# A nanobody against a Moraxellaceae zinc-finger protein

We start with a nanobody modelled against the helices of a zinc-finger domain-containing protein from Moraxellaceae.

The target, possibly one domain of the full protein: MPLKKIPRHLATHLTLSCEQATKNISMSHEVTLPKSTQLRLKLHRMLCKECEQFYQNDKELSRIIDAHKQQ

The starting binder: QVQLVESGGGLVQAGGSLRLSCAASGYTSSIAYYGWYRQAPGKERELVAGIRTDIDSTYYADSVKGRFTISRDNAKNTVYLQMNSLKPEDTAVYYCAAITRDDGLPEYWGQGTQVTVSS

This is the structural model for those sequences.
């Protein structure tokens, strides 16, 4: 499947692998991600249903763990 | 379906050390979090230490910071709690728990192992 040539600057900003996306989601619990990374992650989540599902699952996991800390 | 089995509890004198083990079996690849909890008689169960499996980030209750260390061995599907400088107030039943990323984020619990610290 030939893709139309994507402008190099846009391709650099939009290319985020699923592995990179899930790693960044996990790391966001420890550190504040750079704004450019936050944008690329948001774009990836819009395009990838599986990464969006992981994002929502990970948010709920973190909420549960935080609740356990208060018990 | 995950099963957790704790071991390593026992009687130890104050100032001593114990290492608890929690062996996980079953569908362990979906485990996202392990926690060690304890419950002393007449008290509510409390989180002592926890670890996320994706980035190995750890948490410790203030009462155990600097004395207890959580770690894991992925090859053995086992999580450990190294407990040093034990005090009588550490006496409790210690439980291992895991949360999987399956729908509903189900929690699995071991049956517990008794730790008794004598003065």
């Amino acid at each position: 499947m030939p893709l139309k040539k994507i402008p190099r600057h846009l391709a650099t900003h939009l290319t985020l692998s699923c592995e990179q996306a899930t790693k960044n989601i996990s790391m966001s619990h420890e550190v504040t991600l750079p704004k450019s990374t936050q944008l690329r992650l948001k774009l990836h989540r819009m395009l990838c249903k599986e990464c969006e599902q992981f994002y929502q699952n990970d948010k709920e996991l973190s909420r549960i763990i935080d609740a356990h800390k208060q018990q | 379906q995950v099963q957790l089995v704790e071991s390593g509890g026992g009687l130890v004198q104050a100032g001593g050390s114990l290492r608890l083990s929690c062996a996980a079996s079953g569908y362990t690849s979906s485990i996202a979090y392990y926690g060690w909890y304890r419950q002393a008689p007449g008290k509510e169960r409390e989180l002592v230490a926890g670890i996320r499996t994706d980035i190995d980030s750890t948490y410790y209750a203030d009462s155990v910071k600097g004395r207890f260390t959580i770690s894991r061995d992925n090859a053995k599907n086992t999580v450990y709690l190294q407990m040093n400088s034990l005090k009588p107030e550490d006496t409790a039943v210690y439980y291992c728990a895991a949360i999987t990323r399956d729908d509903g984020l189900p929690e699995y619990w071991g049956q517990g192992t008794q730790v008794t610290v004598s003065s």

Numbering is sequential along each chain, with no antibody scheme. The binder's CDR2 loop meets target Ser26, His29 and Glu30 and reaches across to Asp58, Ser62 and Lys69. CDR3 lies along the target from Phe54 to Ile64, CDR1 touches target Ile65, and the framework's Tyr37 and Leu47 rest against target His68.

All structures and binding effects here are computed estimates that would need confirming by experiment. Each round alters the best design so far, which we'll call the working design.

## The CDR2 and CDR3 loops

So here's the deal with D54V: it is predicted to bind better than the starting design. Binder Asp54 hydrogen-bonds to target Ser26, but sits near another negative charge, target Asp58. Valine gives up that bond and nestles against target Lys23, Ser26 and Phe54. Less repulsion and more nonpolar contact plausibly outweigh the lost bond. This becomes the working design.

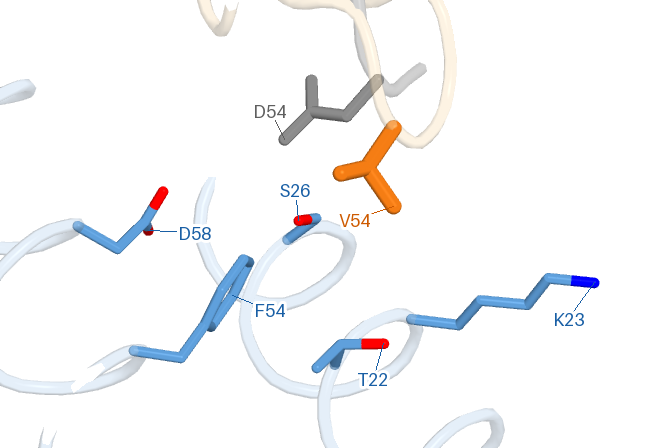
D54V near target Lys23, Ser26, Phe54 and Asp58, with the old side chain gray, the new one orange and target residues blue. In every panel, a dashed line is a polar contact in that particular model; only those that persist from model to model count as bonds in the text.

If the binder takes on I55G/R101Y, its engagement will likely be greatly impaired. Glycine loses isoleucine's contacts with target Ser26 and Met27. Tyrosine still touches target Phe54, but lacks arginine's hydrogen bonds to target Asn57 and salt bridge to Asp58. Either loss could matter, and we keep neither change.

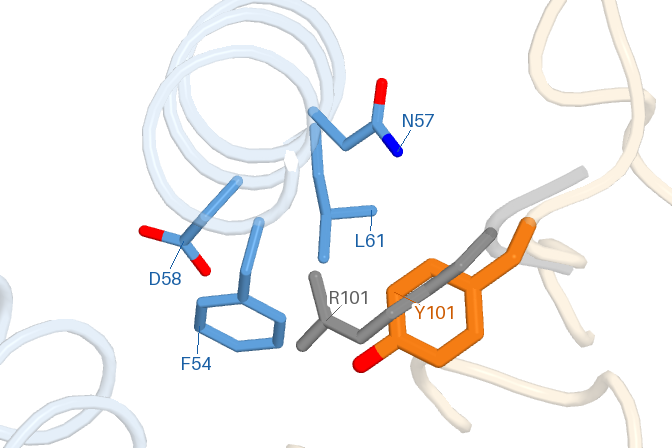
R101Y beside target Phe54, Asn57, Asp58 and Leu61.

I99Y/E107S versus the working design: predicted to be much weaker. Binder Ile99 normally leans on target Leu61, while Glu107 only grazes target Ile64 and His68. The variant cannot be placed reliably, so there are no new contacts to explain the drop.

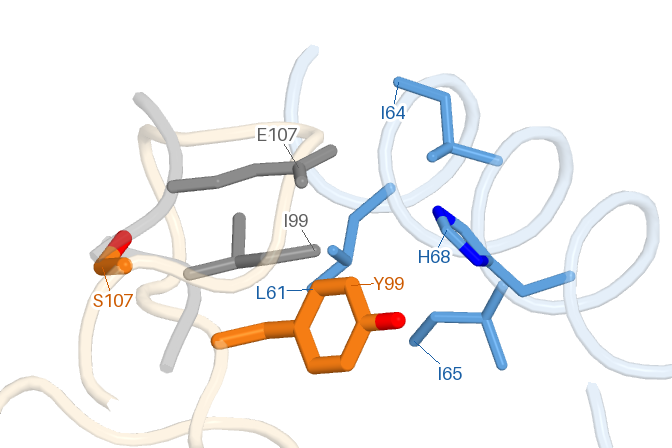
I99Y/E107S with target Leu61, Ile64, Ile65 and His68.

With Y59W/I99P, affinity will probably fall sharply. The binder shifts: position 59 leaves target Lys69 for Ile65 and His68, and position 99 trades target Leu61 for a backbone hydrogen bond to Asn57. Binder Ala32 gains contacts, but Tyr33 loses target Ile65 and Tyr37 loses target His68. Proline may reshape CDR3, though this round cannot separate the changes.

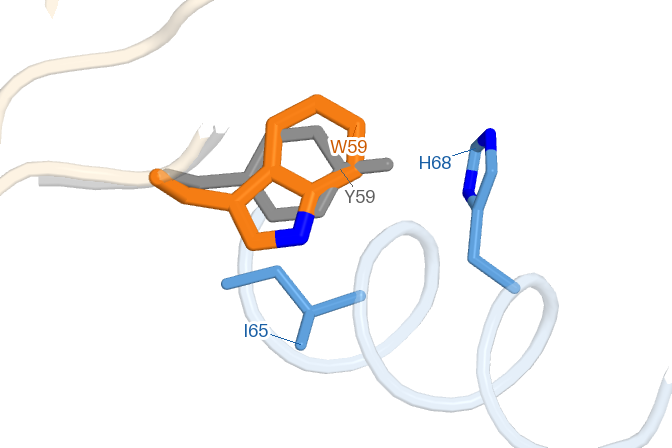
Y59W near target Ile65 and His68, with the old binder laid onto the new pose.

## CDR1 and the neighbouring CDR2

Here's the deal with I31T/Y33W: it is expected to bind better. Neither residue at binder position 31 makes steady contact. Tyr33 touches target Leu61 and Ile65; tryptophan keeps Ile65, while binder Ala32 picks up target Leu61 and binder Arg52 settles against target Ser62. Perhaps the loops seat more snugly, but neither change can take sole credit. Both join D54V in the working design.

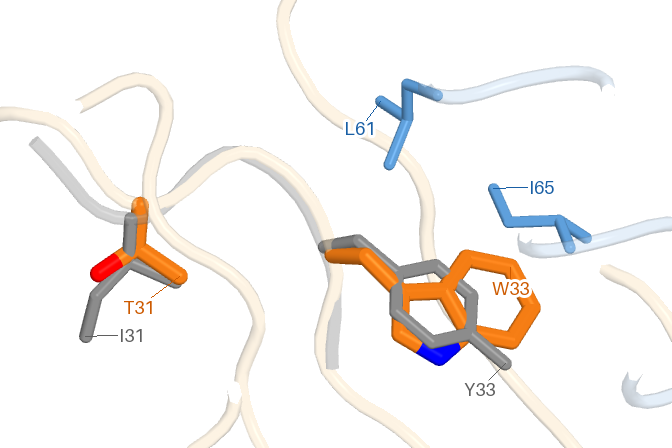
I31T/Y33W with target Leu61 and Ile65.

If the binder takes on R52N, engagement will likely be badly impaired. Look at what Arg52 does: it forms a salt bridge with target Asp58, hydrogen-bonds to that residue's backbone and to His29 and Ser62, and lies against Leu61 and Ile65. The variant has no dependable placement. Short, neutral asparagine presumably cannot span that network.

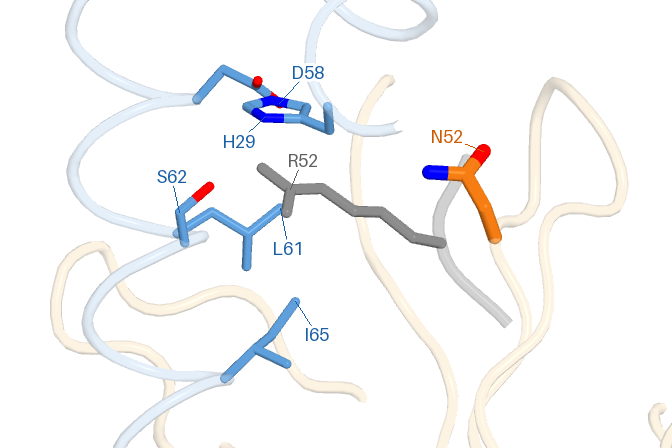
R52N laid onto the earlier pose, among target His29, Asp58, Leu61, Ser62 and Ile65.

T53R/S57R versus the working design: far weaker, by prediction. Binder Thr53 just brushes target Ser26, and binder Ser57 hydrogen-bonds to target Glu30. You might expect arginine to suit that glutamate, but no convincing complex emerges. Crowding by the long side chains is one possibility.

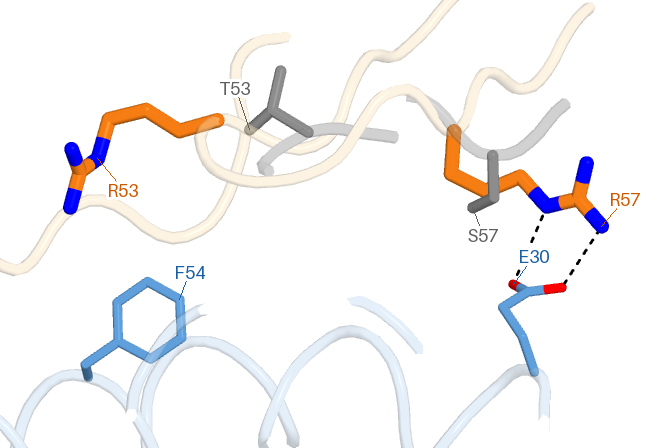
T53R/S57R with target Glu30 and Phe54.

## CDR3 and the edge near target Lys69

With I99W, affinity will probably drop steeply. Isoleucine rests on target Leu61, whereas the tryptophan variant finds no clear seat. Because this change comes alone, we can pin the loss on position 99, where a large ring may be the wrong shape.

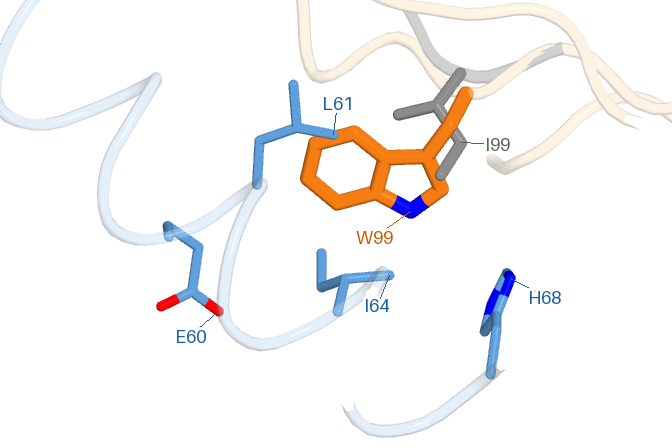
I99W laid onto the earlier pose, near target Glu60, Leu61, Ile64 and His68.

Now the deal with Y59W/R101S: it is predicted to bind worse. Tryptophan touches target Lys69, as tyrosine does. Serine keeps the backbone hydrogen bond to target Asn57, but loses arginine's side-chain bond there, the salt bridge to Asp58 and the contact with Phe54. The contacts point toward position 101, without isolating it.

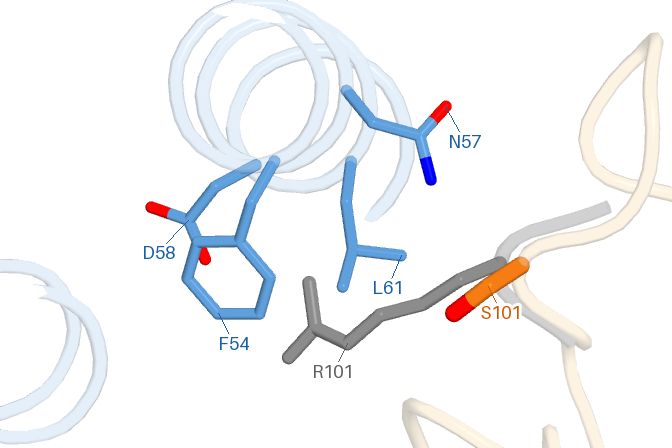
R101S beside target Phe54, Asn57, Asp58 and Leu61.

Give the binder Y59F/D102P, and engagement will likely be severely impaired. Beforehand, Tyr59 lies against target Lys69 and Asp102 hardly reaches target Asn57; afterwards, the binder's position is uncertain. Proline might distort the backbone beside binder Arg101, but the contacts don't settle it.

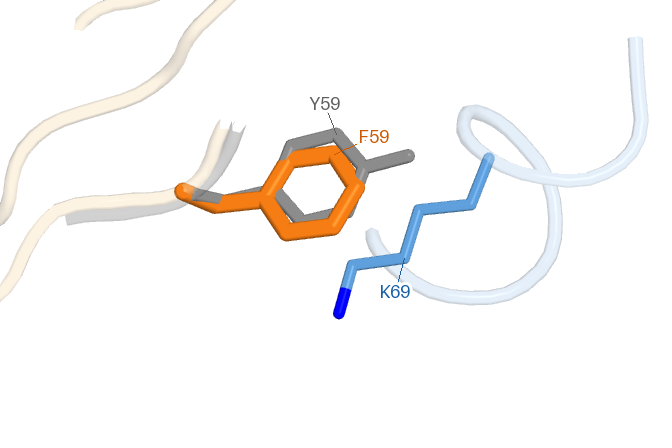
Y59F laid onto the earlier pose, beside target Lys69.

E107L versus the working design: computed to be about equivalent. In the working design, binder Glu107 now hydrogen-bonds to target His68, and leucine rests against the same ring instead. One kind of contact seems to substitute for the other. With no clear gain, we keep glutamate.

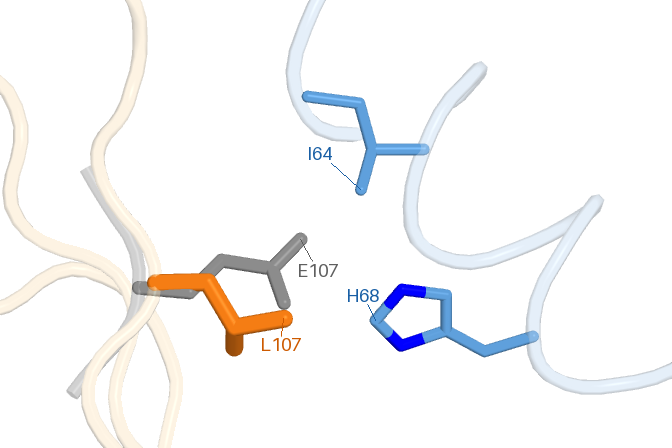
E107L with target Ile64 and His68.

With R101S alone, affinity will probably decrease. Again, serine retains only the backbone bond to target Asn57, and binder Ala32 comes away from target Leu61. Removing arginine is therefore enough to cause a predicted loss, which suggests Y59W adds little to the earlier pairing with it.

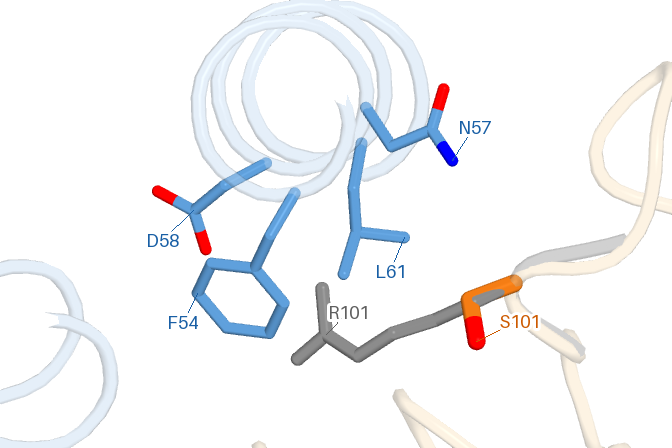
R101S with target Phe54, Asn57, Asp58 and Leu61.

Here's the story with Y59R/L105P: it is expected to bind much worse. Binder Leu105 ordinarily covers target Glu60, Leu61 and Ile64, and Tyr59 meets target Lys69. Proline could disturb that cover, and arginine could repel the lysine, but without a trustworthy structure both remain guesses.

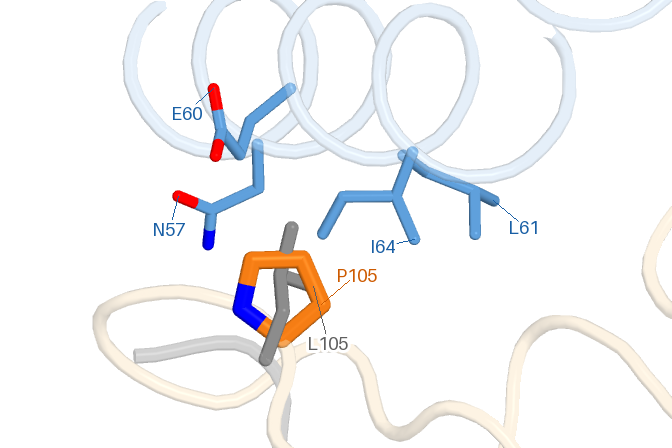
L105P near target Asn57, Glu60, Leu61 and Ile64.

If the binder takes on Y59W/L105S, engagement will likely suffer greatly. Tryptophan maintains the contact with target Lys69, but small, polar serine only skims target Ile64, and binder Arg101 loses its side-chain hold on target Asn57. Leucine's missing hydrophobic bulk is the likelier cause, although L105S isn't tested alone.

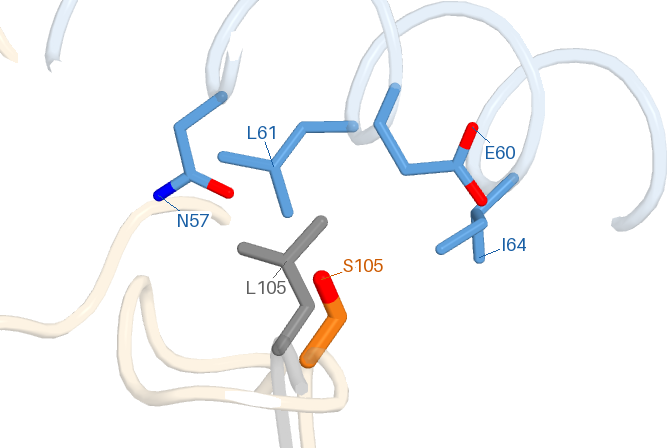
L105S near target Asn57, Glu60, Leu61 and Ile64.

## Both loops around target Asp58

In the event of R101D, affinity will probably plunge. Arginine's contacts with target Phe54, Asn57 and Asp58 disappear, the binder shifts, and aspartate merely brushes target Lys59. This predicted loss exceeds serine's, plausibly because the salt bridge gives way to repulsion from target Asp58.

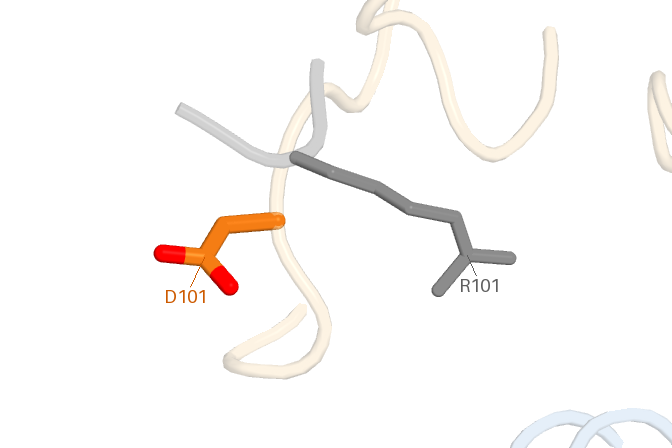
R101D, with the old binder laid onto the new pose.

I55S/I99F versus the working design: modelled as much weaker. Yet serine keeps the contacts with target Ser26 and Met27 and adds hydrogen bonds to Ser26, while phenylalanine reaches beyond target Leu61 to Ile64 and His68. The cost may lie elsewhere: binder Arg52 loses its hydrogen bonds to target His29 and the Asp58 backbone, and binder Ala32 loses target Leu61. Extra local contacts need not improve the whole interface.

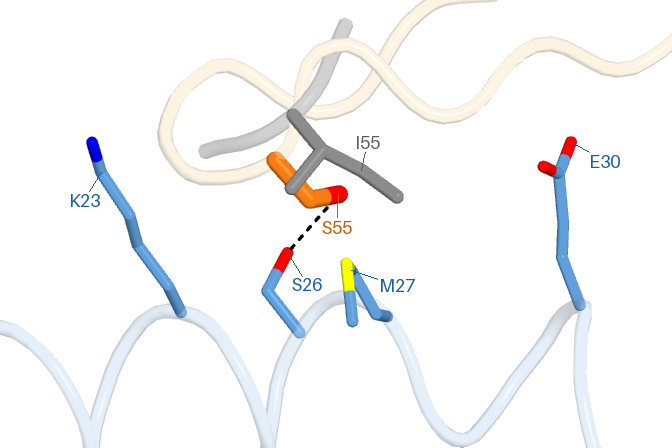
I55S beside target Lys23, Ser26, Met27 and Glu30.

And the deal with R52I/Y59F: it is predicted to bind far worse. Isoleucine cannot supply arginine's salt bridge or side-chain hydrogen bonds, while phenylalanine removes the hydroxyl from the ring beside target Lys69. No reliable arrangement emerges. That echoes R52N, though Y59F may contribute.

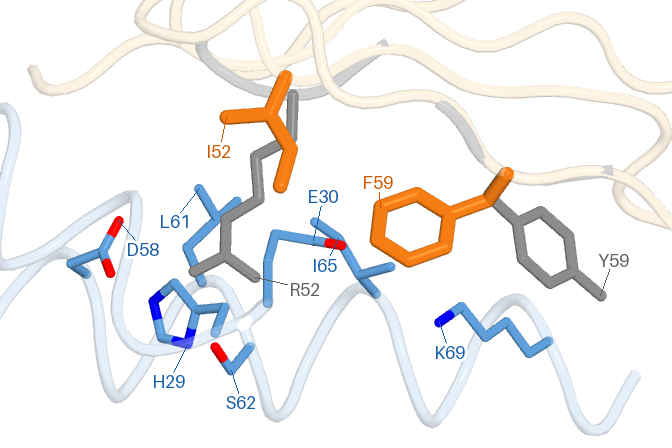
R52I/Y59F laid onto the earlier pose, with target His29, Asp58, Ser62 and Lys69.

## What this target wants

The best design overall carries I31T/Y33W/D54V. It is predicted to bind far better than the start, with moderate confidence in the modelled interface.

Its sequence: QVQLVESGGGLVQAGGSLRLSCAASGYTSSTAWYGWYRQAPGKERELVAGIRTVIDSTYYADSVKGRFTISRDNAKNTVYLQMNSLKPEDTAVYYCAAITRDDGLPEYWGQGTQVTVSS

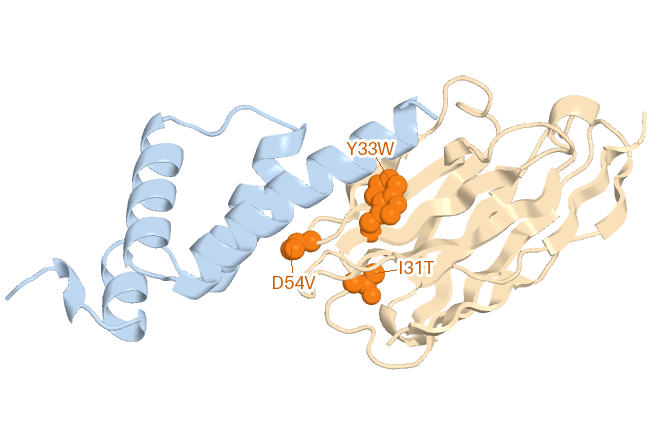
The whole final complex, with the target pale blue, the binder pale orange and the side chains that differ from the start as orange spheres.

The predictions favor arginine at binder positions 52 and 101, where long, positive side chains pair with target Asp58 and hydrogen-bond to its surroundings. Nearby, at binder position 54, they prefer a small nonpolar valine to aspartate.

Over target Leu61, Ile64 and Ile65, they favor hydrophobic cover from binder Ala32, Trp33, Ile99 and Leu105, with Trp33 supported only in combination with Thr31. Around that core, binder Ile55 meets target Ser26 and Met27, small polar Ser57 meets target Glu30, and Tyr37, Leu47 and Tyr59 cover target His68 and Lys69. Binder position 107 accepts glutamate or leucine about equally.

They disfavor negative charge near target Asp58, the loss of either arginine, and a bulky ring at binder position 99. On the less direct evidence of paired changes, they also argue against prolines in CDR3, smaller residues at binder positions 55 and 105, and arginines at 53 and 57.